Student: An arginine on one of the target's helices sits where the antibody's heavy-chain and light-chain loops meet. The target is an ANTAR domain-containing protein from Mycolicibacterium sphagni, possibly just one domain of it.

Its sequence is: MRTFSRAHVLTARLRTALLVRPVIDRVVGLIRGRSGRSAEHALSHLRAISQAEQRKLVDVAQSLVDEAVRRARPRTSPAPGV

The starting antibody Fv, numbered sequentially along each chain, is: VH: QVQLQETGGGLVQPGGSMKISCVTSGFEFELYDMSWVRQSPGKGLEWVAEIDPEFLGGTTYYAPSVKGRFTVSRDDSQNMVYLQMNNLRAEDTGIYYCAQILYVGSAMKYWGQGTTVTVSS VL: DIVLTQTPLTLPVSPGQRATISCRASQSVLWSGRNYLNWYQQKPGQPPKLLVHAASNLASGVPARFSGSGSGTDFTLTIHPVEPEDFATYYCQQSLALPITFGGGTKLEIK

Modelled complex:
């Protein structure tokens, strides 16, 4: 583990956590909005998928975001913006 | 070990109705989208319907050729997916498979053996 | 709808040779860095079996003689060397857009 001053650089572990947390939070919000399940219940489902597919939790969350966006997209383009 | 088995196929007259079922075991059914795909000599493989798991709201999707006539549903407590087919036409004839869809690549990983639906006057 | 065109329709090969099967999509199936193009093998009397997902990732248990490549609209499934158990029909499938669609199939036959 690298240790740096807080004024210069976030640690690699902390930087990674900041980058992945927003996508997991978005998926939890998606699940709650679609099914009314609690945040704890939603996260439990993400962890179960991560274990079942042997994939990192953030990669599972990204797959769910991508599916939701793909299913909502207009007919004119499959990948409109990224 | 993963198993998917479709049942309920058979002979039906045009305009008739039929419900087919898929029982699953050996995977966490409640986590996954499920789909129905049919196969016929004239049209090959044709996606028919798909249903999200209940934790994602259970949203259903249909091919244009069956929308308004077919209804997909699931019972996550029994590991079952169903397809209610109404106002059947000759072109609905085929082997009907259920399949489990992975999150990675949205690929159809596990398939049942299929049940045959024949729509003939 | 995204139409998938497979070529050839029938591919005669001898065991030990290379088989190359093409799938062309009417619209790009690349989205956010991922190609939503899958390959299946089907033998008579059996359901399709997943071989490759996301253009190039071998499914678990699939022999290394199978490989997928391509991006956007043009995709290839390669079998090298062809083994006797590989004589079957191969389908591509796009998972990007509803309705989900399949190619018409390529029948790999013994030469």
């Amino acid at each position: 583990m690298r240790t740096f001053s807080r004024a210069h650089v976030l640690t690699a572990r902390l930087r990674t956590a900041l980058l992945v947390r927003p996508v997991i939070d978005r998926v939890v919000g998606l699940i709650r909005g679609r099914s009314g399940r609690s945040a704890e219940h939603a996260l439990s489902h993400l962890r179960a998928i991560s274990q079942a597919e042997q994939r990192k939790l953030v990669d599972v969350a990204q797959s769910l975001v991508d599916e939701a966006v793909r299913r909502a997209r207009p007919r004119t383009s499959p990948a409109p913006g990224v | 070990q993963v198993q998917l088995q479709e049942t309920g196929g058979g002979l039906v007259q045009p305009g008739g109705s039929m419900k087919i079922s898929c029982v699953t075991s050996g995977f966490e059914f409640e986590l996954y989208d499920m789909s129905w795909v049919r196969q016929s000599p004239g049209k090959g493989l044709e996606w028919v319907a798909e249903i999200d798991p209940e934790f994602l709201g259970g949203t259903t999707y249909y091919a244009p050729s069956v929308k308004g006539r077919f209804t997909v549903s699931r019972d996550d407590s029994q590991n079952m997916v169903y397809l209610q087919m109404n106002n059947l036409r000759a072109e609905d004839t085929g082997i009907y498979y259920c399949a489990q869809i992975l999150y990675v690549g949205s690929a159809m990983k596990y398939w049942g053996q299929g049940t045959t639906v024949t729509v003939s006057s | 709808d995204i139409v998938l065109t497979q070529t050839p329709l029938t591919l005669p090969v001898s065991p030990g040779q290379r088989a190359t099967i093409s799938c062309r999509a009417s619209q790009s199936v690349l989205w956010s860095g991922r190609n939503y193009l899958n390959w299946y093998q089907q033998k008579p009397g059996q359901p399709p079996k997943l071989l490759v997902h996301a253009a190039s990732n071998l499914a678990s248990g699939v022999p290394a003689r199978f490989s997928g490549s391509g991006s956007g609209t043009d995709f290839t499934l390669t079998i090298h060397p062809v083994e006797p158990e590989d004589f079957a029909t191969y389908y591509c499938q796009q998972s990007l857009a509803l309705p989900i669609t399949f190619g018409g199939g390529t029948k790999l036959e013994i030469k």

What surrounds that arginine?

Tutor: It is target Arg70, hydrogen-bonded to heavy-chain Ser106, light-chain Tyr36 and the backbone of light-chain CDR-L3. Elsewhere, heavy-chain loops cover a largely nonpolar patch around target Ile49 and hydrogen-bond to target Glu53. Every structure and binding effect we discuss is computed, not measured. Each mutant is compared with the template, meaning the best design so far.

Student: What does light-chain Leu96→Asn do in CDR-L3?

Tutor: It is predicted to bind better and becomes the template. The leucine lies against target Arg70 and hydrogen-bonds to it through the backbone. Asparagine instead engages target Arg73 with both backbone and side chain, and light-chain Trp31 now touches Arg73 too. A small amide probably suits this charged neighborhood better than a hydrocarbon.

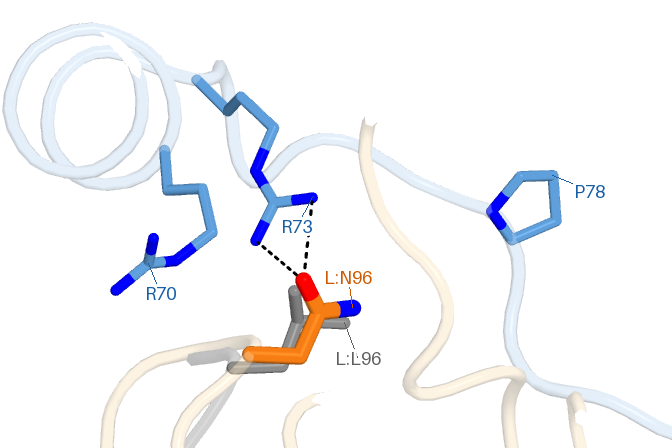
Light-chain Leu96→Asn near target Arg70, Arg73 and Pro78, with the old side chain gray, the new one orange and target residues blue. The close-ups each come from a single predicted structure, whose polar contacts are dashed; some don't hold up in repeat predictions, and the text doesn't count them.

Student: And heavy-chain Val104→Leu, in CDR-H3?

Tutor: The ranking is about the same, so valine stays. Both residues rest against target Arg55 and make a backbone hydrogen bond to target Glu53. The extra carbon finds no new partner.

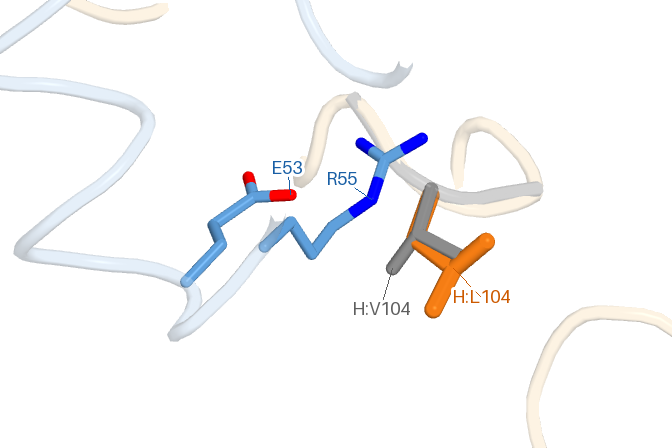
Heavy-chain Val104→Leu with target Glu53 and Arg55.

Student: Suppose light-chain Ser95→Asp and Asn96→Tyr come together.

Tutor: That mutant ranks far worse and is dropped. In the template, the serine's backbone binds target Arg70 and the asparagine binds target Arg73. The mutant has no reliable predicted placement, so its contacts cannot explain the result. Tyrosine removes the amide and aspartate adds a charge, but we cannot separate their effects.

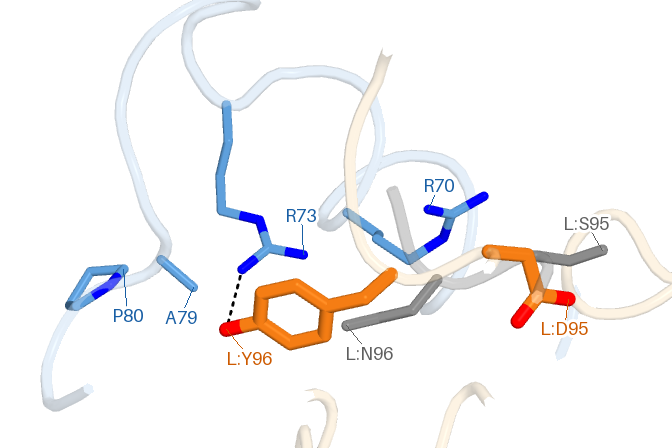
Light-chain Ser95→Asp and Asn96→Tyr with target Arg70, Arg73, Ala79 and Pro80.

Student: How does heavy-chain Phe55→Glu, in CDR-H2, fare?

Tutor: Predicted affinity is lower, and phenylalanine is kept. Its ring nestles against target Ile31, Arg37 and His45, while its backbone hydrogen-bonds to target Ser35. Glutamate forms a salt bridge with Arg37 and still touches His45, as heavy-chain Leu56 now does, but loses Ile31 and Ser35. The charge pair apparently cannot replace the ring's fit.

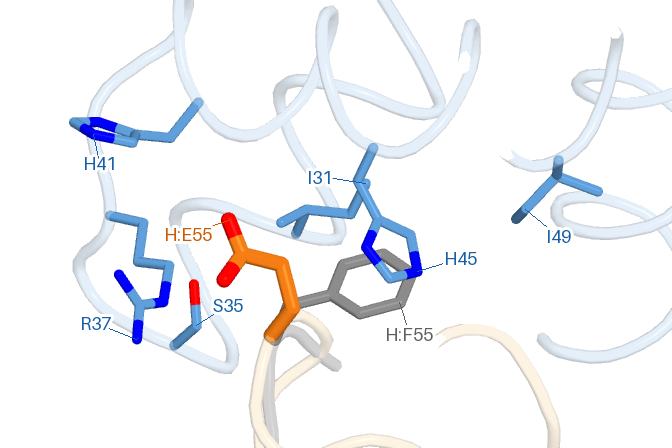
Heavy-chain Phe55→Glu with target Ile31, Ser35, Arg37, His41, His45 and Ile49.

Student: What about heavy-chain Leu31→Tyr, in CDR-H1?

Tutor: The calculation disfavors it, so leucine remains. Either side chain lies on target His45, Ala48 and Ile49, and farther off, light-chain Trp31 loses touch with target Arg73. The local contacts give no clear cause, though a rigid ring may fit this helix face less well.

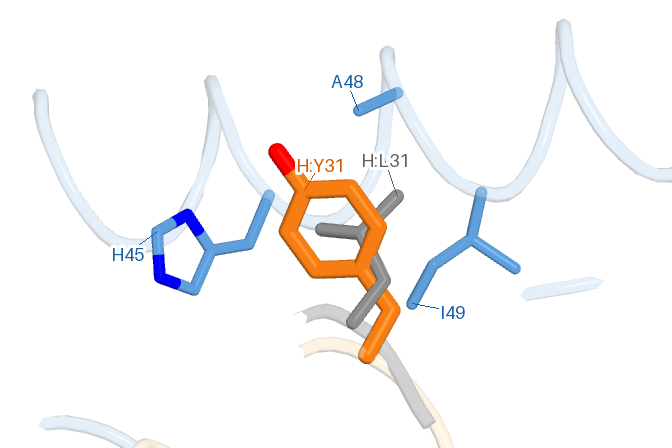
Heavy-chain Leu31→Tyr with target His45, Ala48 and Ile49.

Student: What happens with light-chain Trp31→Phe, in CDR-L1?

Tutor: This is expected to help, and it joins the template. Tryptophan covers target Val69, Arg70 and Arg73, whereas phenylalanine covers Asp66, Val69 and Arg70. The smaller ring may sit more comfortably along the helix. The gain comes even though light-chain Tyr36 loses its hydrogen bond to Arg70.

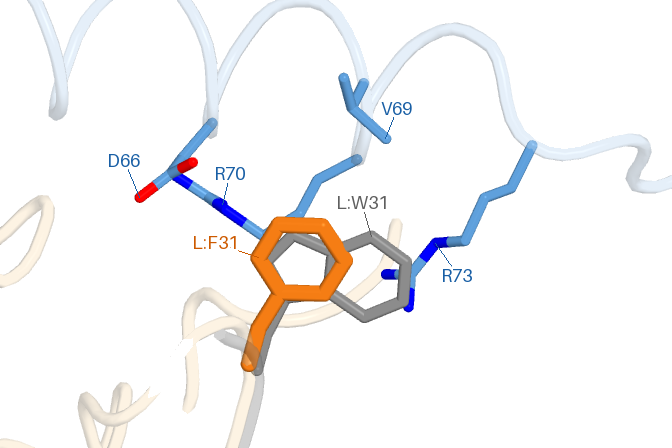
Light-chain Trp31→Phe with target Asp66, Val69, Arg70 and Arg73.

Student: And heavy-chain Leu31→Phe?

Tutor: It ranks worse and is set aside. The ring meets the same target His45, Ala48 and Ile49 as leucine, and a new hydrogen bond from light-chain Arg34 to target Ser63 does not rescue it. Since tyrosine also loses here, I suspect the ring's shape or bulk more than the hydroxyl.

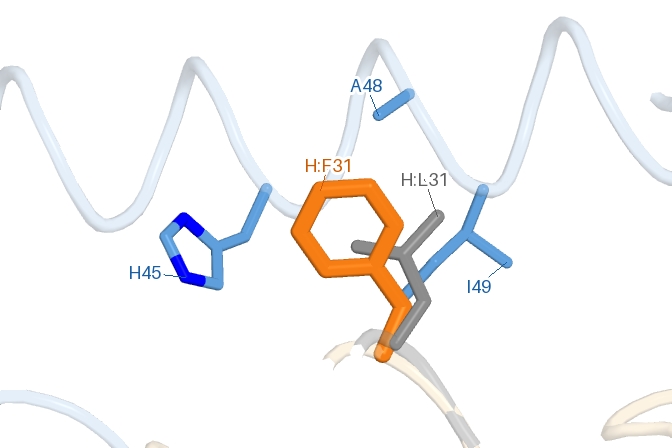
Heavy-chain Leu31→Phe with target His45, Ala48 and Ile49.

Student: What if heavy-chain Val104→Ser is the mutation?

Tutor: Predicted affinity hardly moves, and the template stands. Serine, though smaller and polar, keeps both the backbone bond to target Glu53 and the contact with target Arg55. Valine's hydrophobicity seems to contribute little.

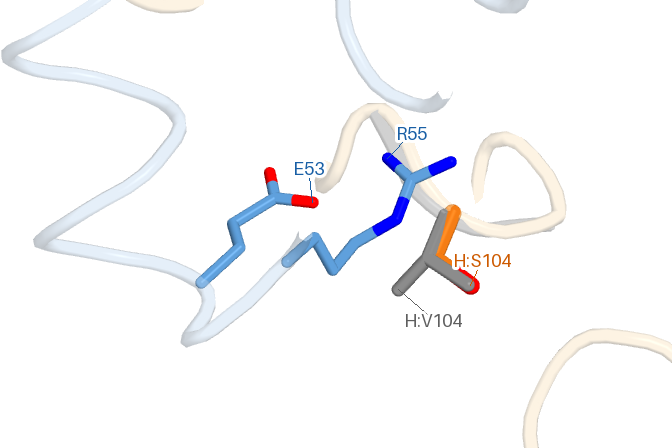
Heavy-chain Val104→Ser with target Glu53 and Arg55.

Student: How about heavy-chain Tyr32→Trp in CDR-H1 with heavy-chain Leu102→Ile in CDR-H3?

Tutor: The pair is favored by the calculation, and both carry forward. Tyrosine touches and hydrogen-bonds to target Glu53; tryptophan gives up that bond but spreads across target Ile49, Ala52 and Glu53. Isoleucine only grazes Glu53, where leucine lies against it. Heavy-chain Val104 also gains packing with Glu53 as heavy-chain Tyr103 loses it. Broader nonpolar coverage is a plausible reason, but neither mutation is tested alone.

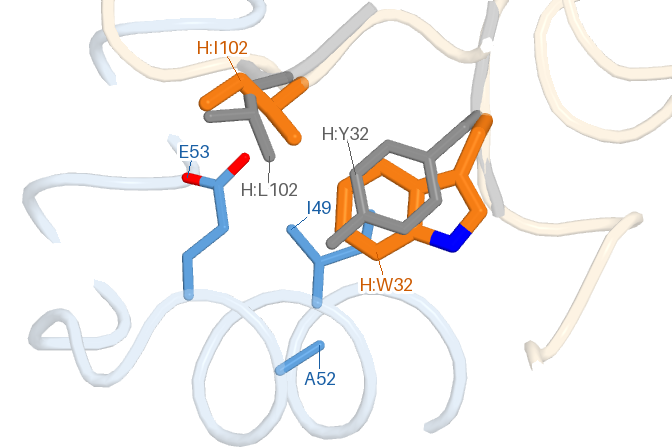
Heavy-chain Tyr32→Trp and Leu102→Ile with target Ile49, Ala52 and Glu53.

Student: Does heavy-chain Ile102→Thr change anything?

Tutor: It ranks about level, so isoleucine stays. Both branched side chains merely brush target Glu53, which may be why adding a hydroxyl makes little difference.

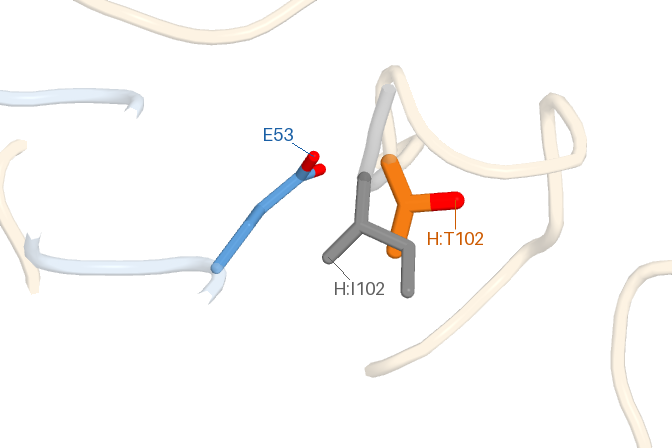
Heavy-chain Ile102→Thr with target Glu53.

Student: What does heavy-chain Val104→Lys do?

Tutor: The calculation is essentially indifferent, and valine is retained. Lysine preserves the contacts with target Glu53 and Arg55 and adds a hydrogen bond to Glu53's backbone, while heavy-chain Tyr103 regains its packing on Glu53. An extra bond need not bring a net gain, perhaps because water competes for the same groups.

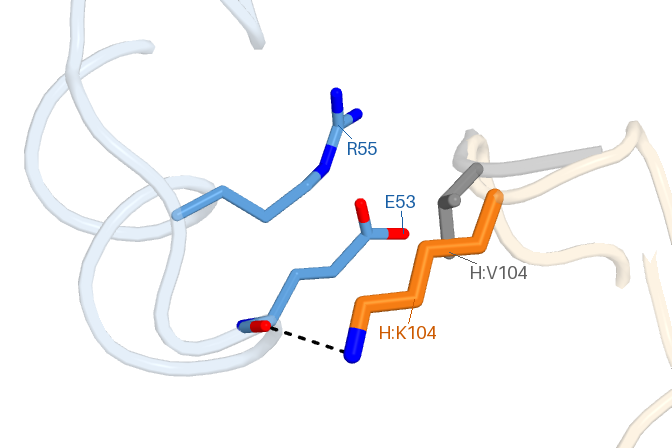
Heavy-chain Val104→Lys with target Glu53 and Arg55.

Student: And heavy-chain Val104→Tyr?

Tutor: It is expected neither to help nor to hurt, leaving the template unchanged. Tyrosine lacks valine's packing against target Glu53 but keeps the backbone bond to it and still leans on target Arg55. There appears to be room for a ring, with no reward for it.

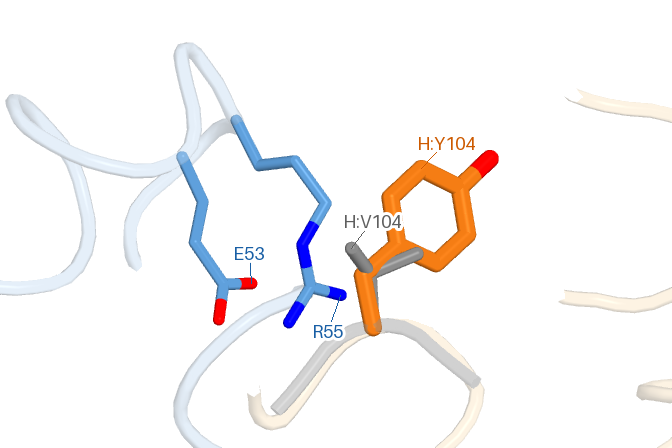
Heavy-chain Val104→Tyr with target Glu53 and Arg55.

Student: What of heavy-chain Tyr103→Arg in CDR-H3, together with light-chain Ser95→Arg?

Tutor: The mutant is predicted to bind about as well, and neither mutation is adopted. Like tyrosine, heavy-chain Arg103 reaches target Ile49 and Leu64 and keeps the backbone bond to target Glu53. It adds contact with target Ser63 and a salt bridge to target Glu67. Light-chain Arg95 keeps the backbone bond to target Arg70 and adds one to target Arg71, but brings a positive charge close to Arg71. Nearby packing shifts, and heavy-chain Ser106 loses its bond to Arg70. Gains and losses may cancel.

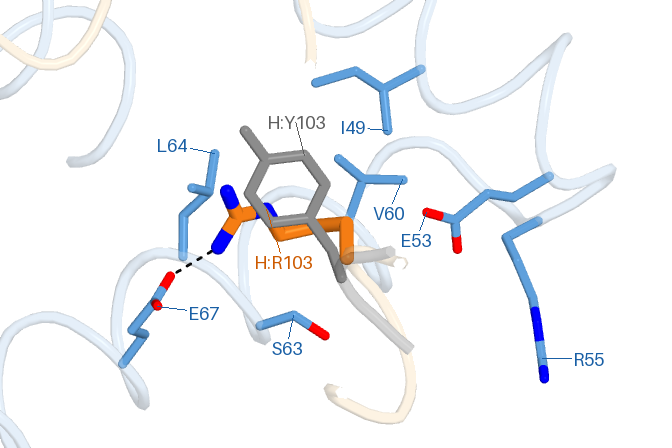
Heavy-chain Tyr103→Arg, from the paired mutant, with target Ile49, Glu53, Arg55, Val60, Ser63, Leu64 and Glu67.

Student: How does heavy-chain Tyr103→Asp compare?

Tutor: Predicted affinity is much lower, so tyrosine stays. Aspartate gains a salt bridge to target Arg55 and a hydrogen bond to target Ser63, but abandons target Ile49 and Leu64 and puts negative charge beside target Glu53. Its own backbone bond to Glu53 survives, while heavy-chain Val104 loses both its bond and its packing there. This position probably needs reach across the nonpolar patch, which tyrosine and arginine supply, without repelling Glu53.

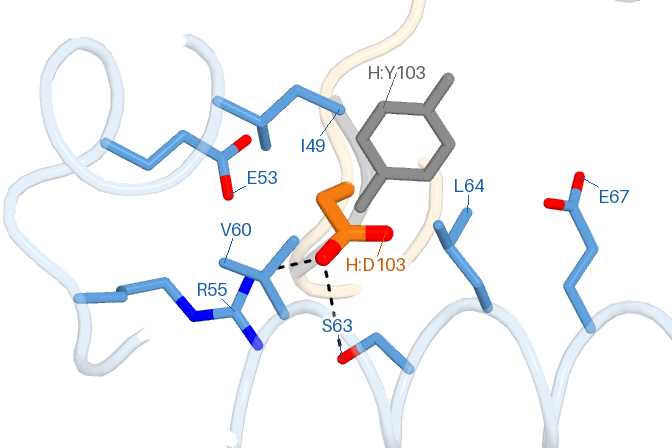
Heavy-chain Tyr103→Asp with target Ile49, Glu53, Arg55, Val60, Ser63, Leu64 and Glu67.

Student: Consider heavy-chain Phe55→Trp with light-chain Ser32→Tyr, in CDR-L1.

Tutor: Together they are expected to hurt, and both are discarded. Tryptophan retains target Ile31, His45 and the backbone bond to Ser35, but trades Arg37 for Ala42, Ile49 and Leu64. Light-chain position 32 scarcely reaches target Asp66 with either residue. The contacts do not explain the loss or show which mutation causes it; touching more of the target is no guarantee of a better prediction.

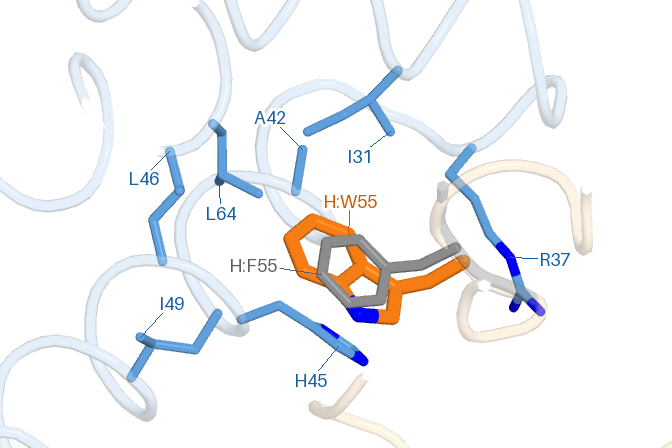
Heavy-chain Phe55→Trp, from the paired mutant, with target Ile31, Arg37, Ala42, His45, Leu46, Ile49 and Leu64.

Student: What about heavy-chain Val104→Phe?

Tutor: The prediction shows no real change, so valine stays. Like tyrosine, phenylalanine loses the packing on target Glu53 while keeping the backbone bond and the contact with target Arg55. That bond survives every substitution tried here, which may explain the tolerance.

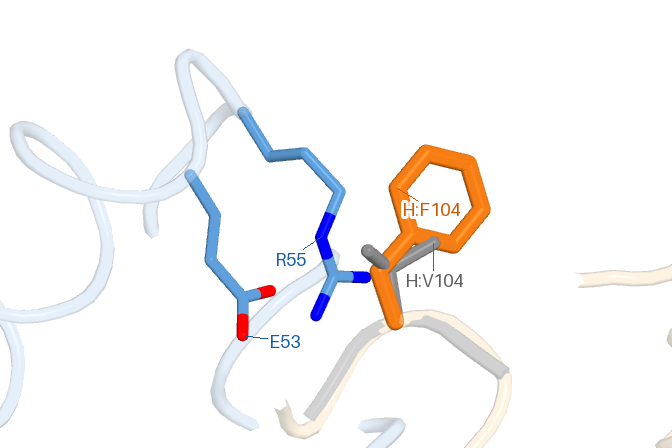
Heavy-chain Val104→Phe with target Glu53 and Arg55.

Student: And heavy-chain Leu31→Trp combined with heavy-chain Tyr103→Phe?

Tutor: The calculation strongly disfavors the pair, and the template is kept. Leucine normally lies on target His45, Ala48 and Ile49, and tyrosine on Ile49 and Leu64, so both mutations affect the same patch. The mutant's position on the target is too uncertain to read contacts from. Earlier rings at heavy-chain position 31 make tryptophan a suspect, but losing the tyrosine hydroxyl could also matter.

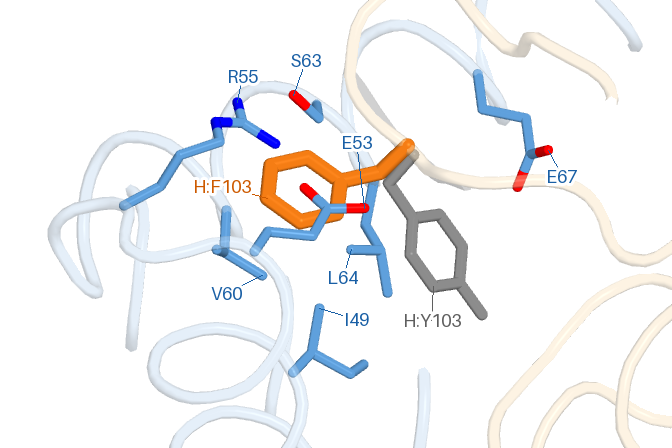
Heavy-chain Tyr103→Phe, with the mutant laid onto the template's pose, near target Ile49, Glu53, Arg55, Val60, Ser63, Leu64 and Glu67.

Student: Which design is best overall?

Tutor: The one carrying light-chain Leu96→Asn and Trp31→Phe with heavy-chain Tyr32→Trp and Leu102→Ile. It is predicted to bind far better than the start, and its interface is modelled with confidence.

Its sequence is: VH: QVQLQETGGGLVQPGGSMKISCVTSGFEFELWDMSWVRQSPGKGLEWVAEIDPEFLGGTTYYAPSVKGRFTVSRDDSQNMVYLQMNNLRAEDTGIYYCAQIIYVGSAMKYWGQGTTVTVSS VL: DIVLTQTPLTLPVSPGQRATISCRASQSVLFSGRNYLNWYQQKPGQPPKLLVHAASNLASGVPARFSGSGSGTDFTLTIHPVEPEDFATYYCQQSNALPITFGGGTKLEIK

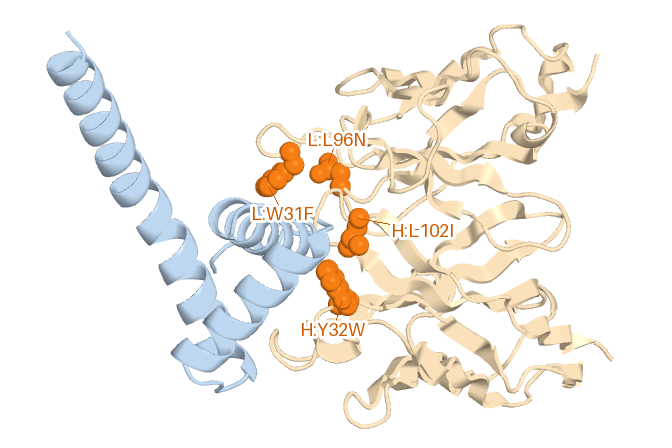
The whole final complex, with the target pale blue, the antibody pale orange and side chains that differ from the start as orange spheres.

Student: So what does this target want from a binder?

Tutor: The predictions favor well-fitted nonpolar cover from target Ile31 and His45 across to Ile49 and Leu64. That means leucine at heavy-chain 31, phenylalanine at heavy-chain 55, and a long side chain such as tyrosine at heavy-chain 103. Tryptophan at heavy-chain 32 extends the cover, though its support comes only alongside heavy-chain Ile102.

Around target Arg70, they favor phenylalanine at light-chain 31 against the helix, and asparagine at light-chain 96 hydrogen-bonding to target Arg73. The backbones of heavy-chain 103 and 104 appear to anchor target Glu53, while the side chain at 104 can vary widely and 102 accepts isoleucine or threonine.

They argue against aromatic rings at heavy-chain 31 and against acidic residues at heavy-chain 55 or 103, where a new salt bridge comes at the cost of nonpolar packing. They also disfavor light-chain Asp95 with Tyr96, and heavy-chain Trp55 with light-chain Tyr32, although only as pairs.